The binder covered a patch of strand, helix and loop on a TF-B3 domain-containing protein from Malvaceae, where hydrophobic side chains lay between polar loops. The binder was a nanobody (VHH) of 113 residues. None of the designs was made or assayed, so every structure and outcome here is a computed prediction.

Target sequence: MELCSKILKRTDVEVRLSFPTATMRKHFRLDQEGGKSVDFKVTDKYAKVWPFRLYTRNNGHPKPVLTKGWINFVKKNKLRVGDKVIFFVHENGDQLGIRVQRNIKLLGQEHWAEYM

Starting nanobody: DVQLQASGGGSVQAGGSLRLSCVASQNISSFLSVGWYRQVPGSQRERVALIGDGREMYAGSVEGRFTISRDNAKNSIYLQMNNLKPEDSAVYYCRAFTLTSYWGQGTQVTVSS

Residues are numbered sequentially along each chain, not by an antibody scheme. At the start, binder Leu32 in CDR1 lay against target Leu3, His27, Phe28 and Val89. In CDR3, Leu99 met target Phe28, Val38 and Phe40, and Phe97 rested on target Asp94, Gln95 and Leu96. Binder Ser33, Arg47, Leu50, Met57 and Arg95 lined the target loop from Asn92 to Asp94. Each variant was built on the incumbent, the best design up to that point, and compared with it.

L50M, in CDR2, left predicted binding essentially unchanged. Leu50 had rested on target Gly93, and the longer methionine reached Asn92 as well, while binder Thr98 gained a hydrogen bond to the backbone of target His27. These additions brought no clear benefit, and the starting design remained the incumbent.

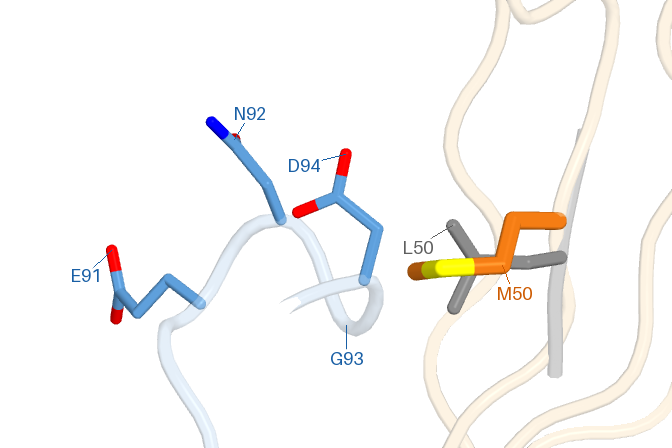
L50M beside target Glu91, Asn92, Gly93 and Asp94, with the old side chain in gray, the new one in orange and target residues in blue. Dashes in these pictures mark polar contacts in a single prediction; only those that persist from model to model count as bonds in the text.

With L32I in CDR1, predicted binding was again about the same. Isoleucine kept target Leu3 and Val89 but gave up His27 and Phe28, and binder Ser30 lost its hydrogen bond to target Arg29. The remaining hydrophobic contact was apparently enough, but the change was not kept.

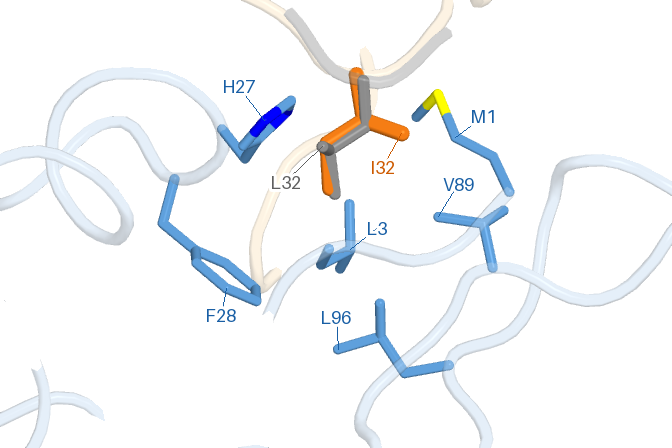
L32I among target Leu3, His27, Phe28 and Val89.

S30F/F97V, spanning CDR1 and CDR3, greatly reduced predicted binding. Ser30 had hydrogen-bonded to target Arg29, and the Phe97 ring had covered target Asp94, Gln95 and Leu96. The variant could not be placed reliably on the target, so its contacts were unknown. Valine may have been too small to replace the ring, although the bulk added at position 30 could also have been responsible.

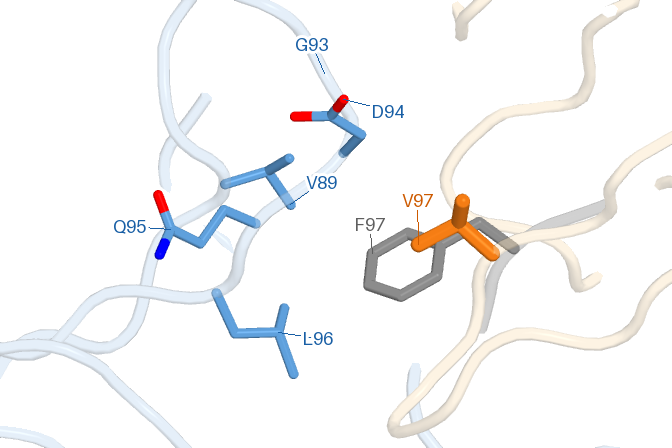
F97V with target Asp94, Gln95 and Leu96.

Predicted binding held level with L50I/Y102F. Isoleucine only grazed target Asn92 and Gly93, where leucine had sat against Gly93. In CDR3, removing the hydroxyl of Tyr102 ended a faint contact with target Glu33. Neither original contact seemed to carry much weight, and the incumbent stayed.

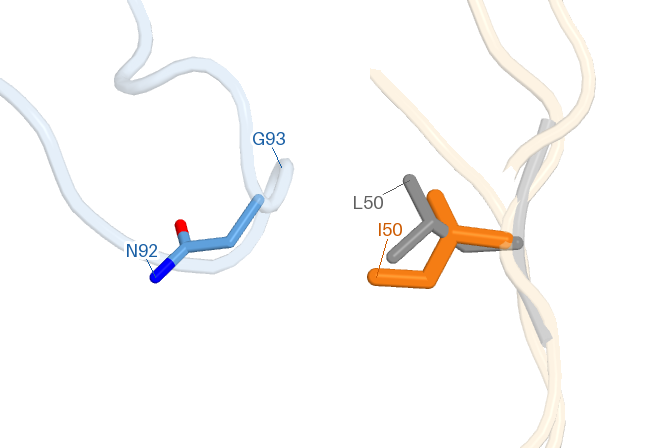
L50I next to target Asn92 and Gly93.

S30K/Y102D reduced predicted binding by a large margin. No dependable model of the complex emerged to compare with the old contacts, Ser30 with target Arg29 and Tyr102 weakly with target Glu33. In the old arrangement, lysine would have been near an arginine and aspartate near a glutamate. Repulsion between like charges was therefore plausible, but neither change was tested alone.

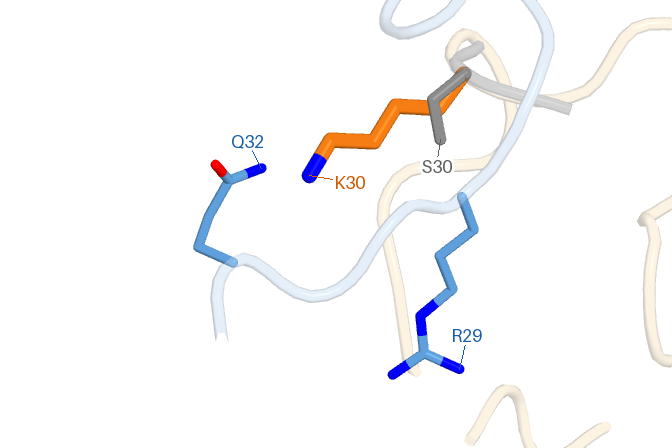
S30K near target Arg29 and Gln32.

L32Y improved predicted binding. Like leucine, the tyrosine lay against target Leu3, His27 and Val89, but it exchanged Phe28 for Leu96 and added a hydrogen bond to the His27 backbone. Isoleucine had brought no gain here, which suggested that the site suited a broad ring with a polar tip, able to cover hydrophobic side chains and reach the main chain at once. This variant became the incumbent.

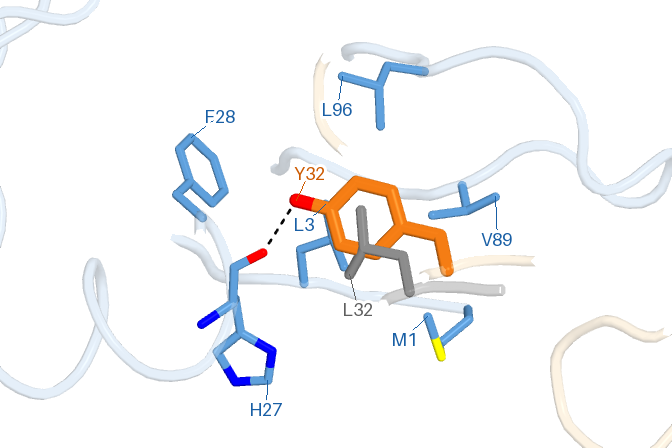
L32Y among target Leu3, His27, Phe28, Val89 and Leu96.

Predicted binding improved further with L50P/T98H. In CDR3, Thr98 had only brushed target Leu96, whereas histidine hydrogen-bonded to the backbone of target His27 and leaned on Arg29. Pro50 withdrew from target Gly93 and just reached Asn92. Binder Met57 picked up Gly93, while Arg47 lost a hydrogen bond to the target Asn92 backbone and Leu99 lost target Val38. The histidine's new contacts offered the likelier explanation, though the pairing left that unproven. Both changes were carried forward.

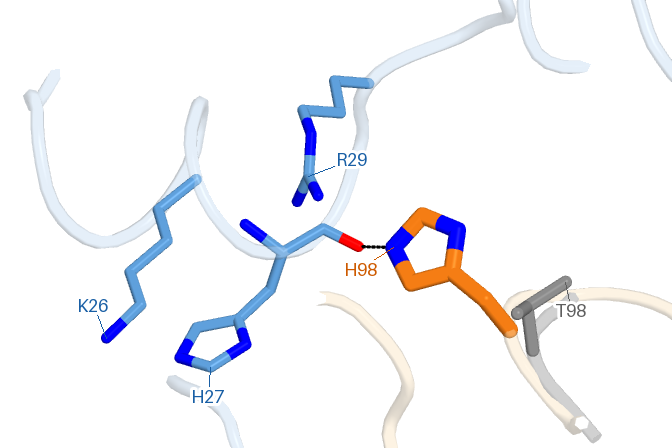
T98H beside target Lys26, His27 and Arg29.

S30R on its own reduced predicted binding. In this incumbent Ser30 made only glancing contact with target Arg29, and arginine did the same, while binder His98 gained a hydrogen bond to the Arg29 backbone. The contacts did not explain the loss, although bringing two positive side chains together may have contributed.

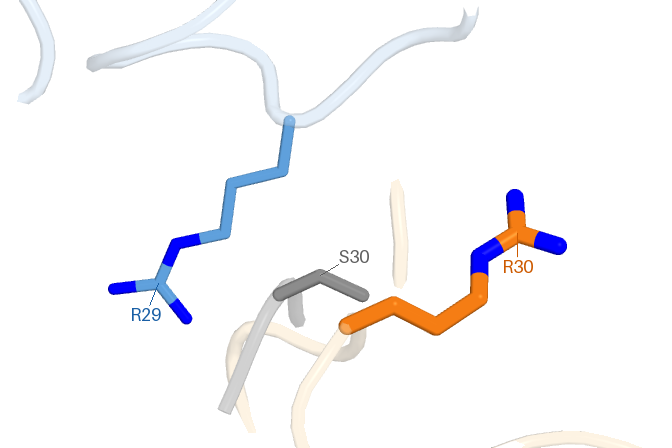
S30R with target Arg29.

Under L99V/T100I, both in CDR3, predicted binding was sharply reduced. Leu99 had sat on target Phe28 and Phe40, but the shorter valine met His27, Phe28 and Leu96. Ile100 settled against target Val38 and Phe40, which threonine had hardly reached. The nanobody shifted on the target: Tyr32 lost Leu3, Leu96 and its hydrogen bond to the His27 backbone while gaining Met1, and Phe97 gained Gly93. One reading was that leucine's reach to Phe40 helped hold the binder in register, but the two changes were not separated here.

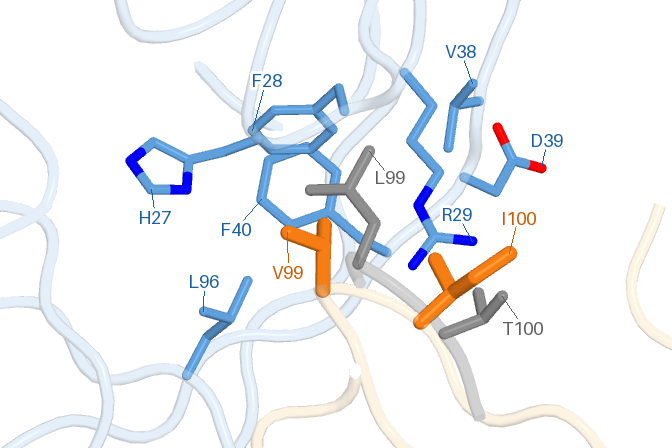
L99V/T100I with target His27, Phe28, Val38, Phe40 and Leu96.

S30T/R95T also reduced predicted binding. Arg95 in CDR3 had hydrogen-bonded to the backbone of target Gly93 and Asp94 and lain against Asp94, whereas threonine made no lasting contact. Thr30 formed a hydrogen bond to target Gln32 in place of serine's faint contact with Arg29. Framework Tyr37 and Arg47 engaged target Asp94 through a hydrogen bond and a salt bridge, and binder Met57 moved from target Gly93 to Glu91. The new polar contacts probably failed to make up for arginine's hold on the loop backbone.

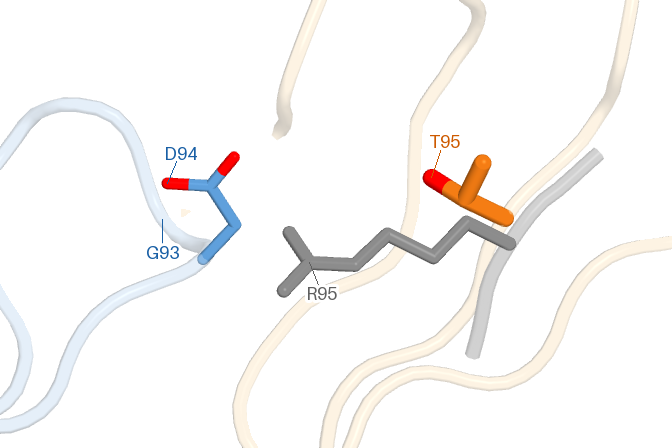
R95T beside target Gly93 and Asp94.

Predicted binding was reduced with S33H/H98W. In CDR1, His33 traded serine's hydrogen bond to the target Gly93 backbone for packing against Val89 and Gly93. Trp98 kept the bond to the target His27 backbone and spread over Phe28, Arg29, Leu30 and Val38. Binder Tyr32 gained target Met1, but Met57 lost Gly93 and Phe97 lost Asp94. The larger side chains touched more of the target, yet may have loosened the fit around that loop.

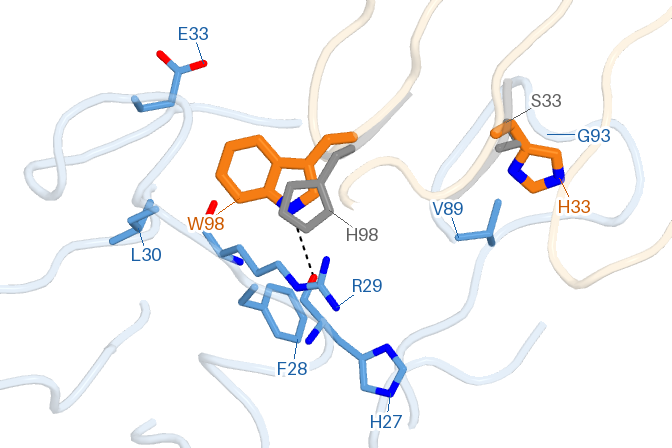
S33H/H98W with target His27, Phe28, Arg29, Leu30, Val89 and Gly93.

R55G/F97P brought a large reduction in predicted binding. Arg55 in CDR2 had hydrogen-bonded to the backbone of target Glu91, and Phe97 had covered target Asp94 to Leu96. The variant found no convincing position on the target. Glycine and proline removed those side chains and could also have altered the shapes of the binder loops. As with S30F/F97V, loss of the ring accompanied loss of a defined complex, again with a second change present.

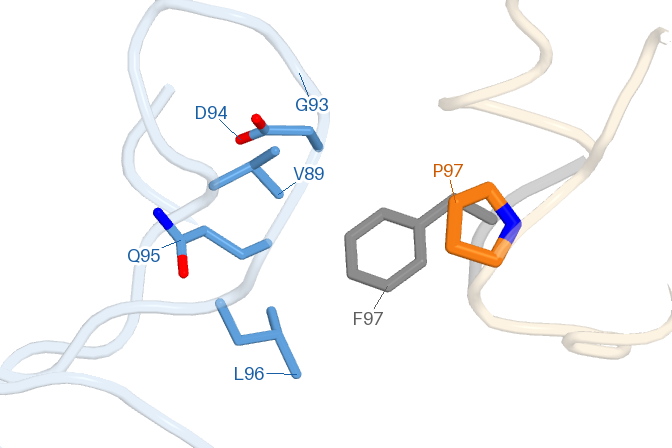
F97P, laid onto the earlier design's pose, with target Asp94, Gln95 and Leu96.

P50L/M57E, both in CDR2, reduced predicted binding. Leucine, like proline, only skimmed the target loop. Met57 had lain across target Asn92 and Gly93, whereas glutamate scarcely reached Glu91 and Asn92. Binder Arg47 formed a salt bridge with target Asp94, but the lost packing and a new negative charge beside an acidic loop probably outweighed it.

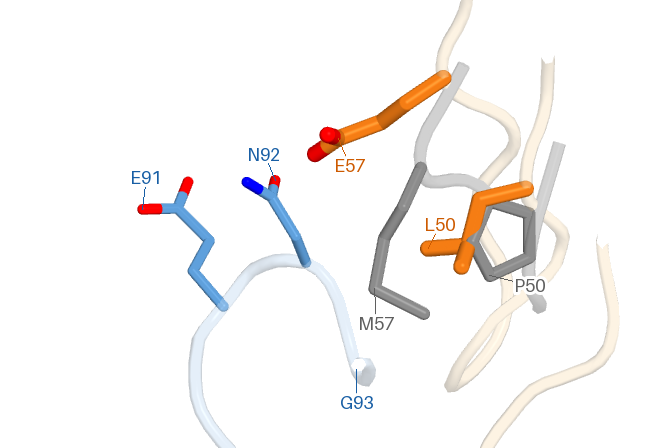
P50L/M57E near target Glu91, Asn92 and Gly93.

G52F/T100I improved predicted binding. Gly52 in CDR2 had made no stable contact, and phenylalanine now lay against target Met1, Val89, His90, Glu91 and Gly93. Ile100 turned threonine's marginal contact into packing against target Val38 and Phe40. Binder Gln26 and Ser30 engaged target Gln32, and Tyr32 exchanged target Leu96 for Met1. Target Gly93 lost its hydrogen bond with Ser33 and its contact with Met57. Both changes plausibly buried hydrophobic surface, and their shares could not be separated. Ile100 was evidently acceptable beside Leu99, which cast suspicion on valine in L99V/T100I. This variant became the incumbent.

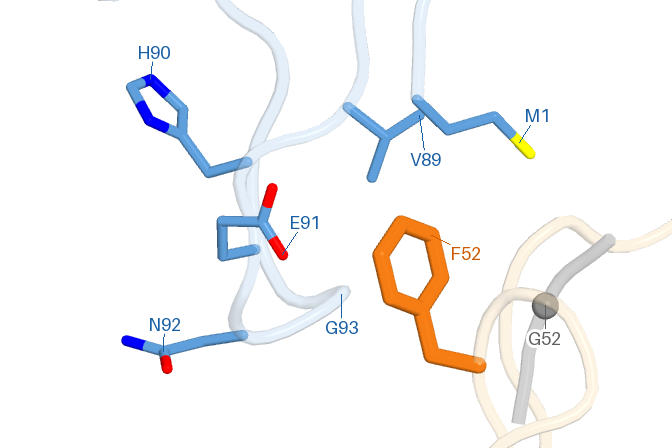
G52F among target Met1, Val89, His90, Glu91 and Gly93.

The reversion P50L alone left predicted binding about where it was. Proline had no persistent contact in this incumbent, and leucine regained target Gly93. Binder Ser33 and Arg47 gained hydrogen bonds to the target loop's backbone, while Arg55 lost its own and Met57 left target Asn92. Tyr32 recovered target Leu96 but lost its bond to His27. The exchanges appeared to cancel, consistent with the earlier tolerance at position 50, and proline was retained.

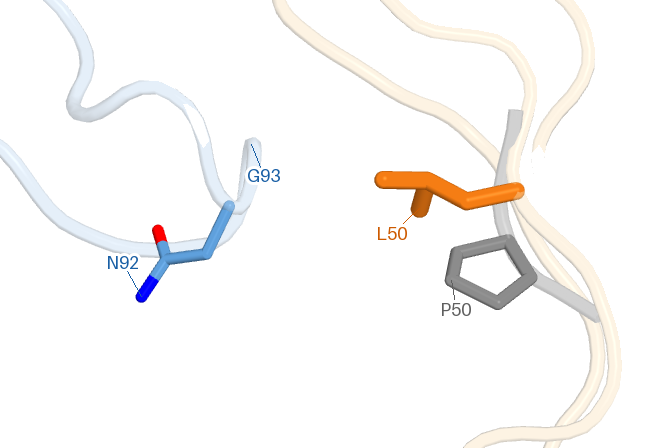
P50L next to target Asn92 and Gly93.

S29D/S30R, in CDR1, made no appreciable difference to predicted binding. Neither serine nor aspartate at binder position 29 held a contact, and Arg30 replaced a hydrogen bond to target Gln32 with a light touch. S30R had been harmful when it lay near target Arg29, so its neutral neighbour here, or the adjacent aspartate, may have eased the penalty. The incumbent stood.

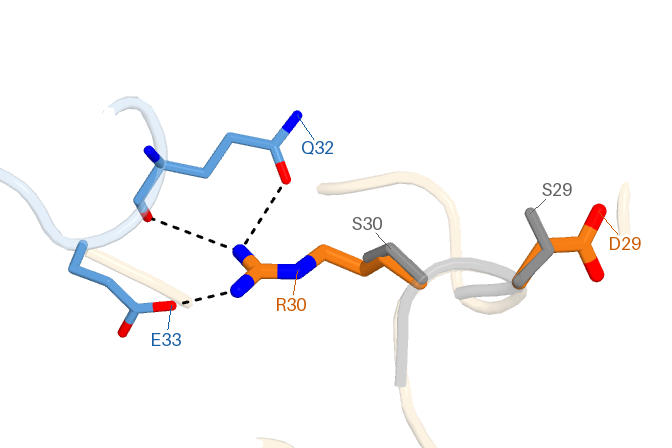
S29D/S30R with target Gln32 and Glu33.

With S29D/M57R, predicted binding was reduced. Asp29 again stayed clear of the target. Arg57 gave up methionine's packing against target Asn92 and hydrogen-bonded to the Glu91 backbone, while binder Arg55 lost its bond to that same residue. Binder Arg47 and Phe52 picked up Asn92. The new arginine seemed to displace an existing interaction instead of adding one, although a cost from Asp29 could not be excluded.

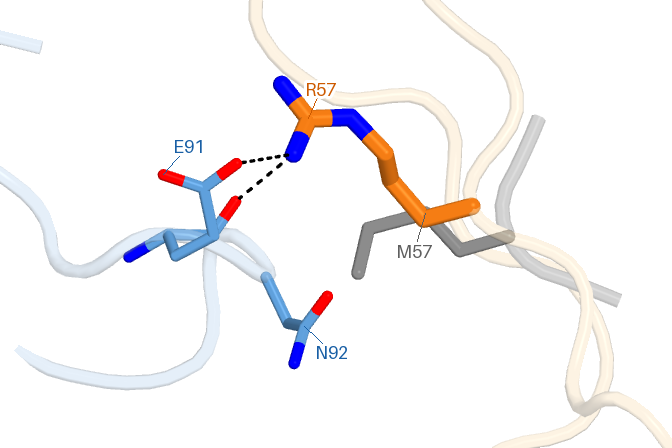
M57R beside target Glu91 and Asn92.

The best design overall was the incumbent established by G52F/T100I. It carried L32Y/L50P/G52F/T98H/T100I, its interface was modelled with confidence, and its predicted binding was greatly improved over the start.

Final nanobody: DVQLQASGGGSVQAGGSLRLSCVASQNISSFYSVGWYRQVPGSQRERVAPIFDGREMYAGSVEGRFTISRDNAKNSIYLQMNNLKPEDSAVYYCRAFHLISYWGQGTQVTVSS

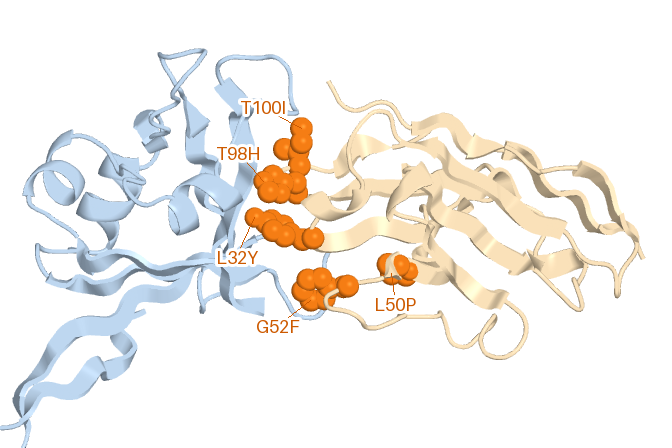
The whole final complex, with the target in pale blue, the binder in pale orange and the side chains that differ from the start as orange spheres.

Against this target, the predictions favored aromatic and aliphatic side chains on the hydrophobic patch, supported by hydrogen bonds to the target backbone. The clearest preference was for tyrosine at binder position 32, covering target Met1, Leu3 and Val89 and bonding to His27. The other preferences rested on paired changes: phenylalanine at 52 beside target Met1 and Val89, phenylalanine at 97 over Asp94 to Leu96, and Leu99 with Ile100 across target Phe28, Val38 and Phe40. Histidine at 98 reached the target His27 backbone, while Arg55 and Arg95 held the backbone of the target loop from Glu91 to Asp94, alongside a small Ser33 and an uncharged Met57. Position 50 accepted several nonpolar residues.

The predictions disfavored variants that shortened Arg95, Phe97 or Leu99, put either charge at 57, enlarged 33 and 98 together, or placed a positive residue at 30 while it lay near target Arg29. New contacts did not by themselves improve predicted binding, and the variants that advanced added theirs while Arg95, Phe97 and Leu99 stayed in place.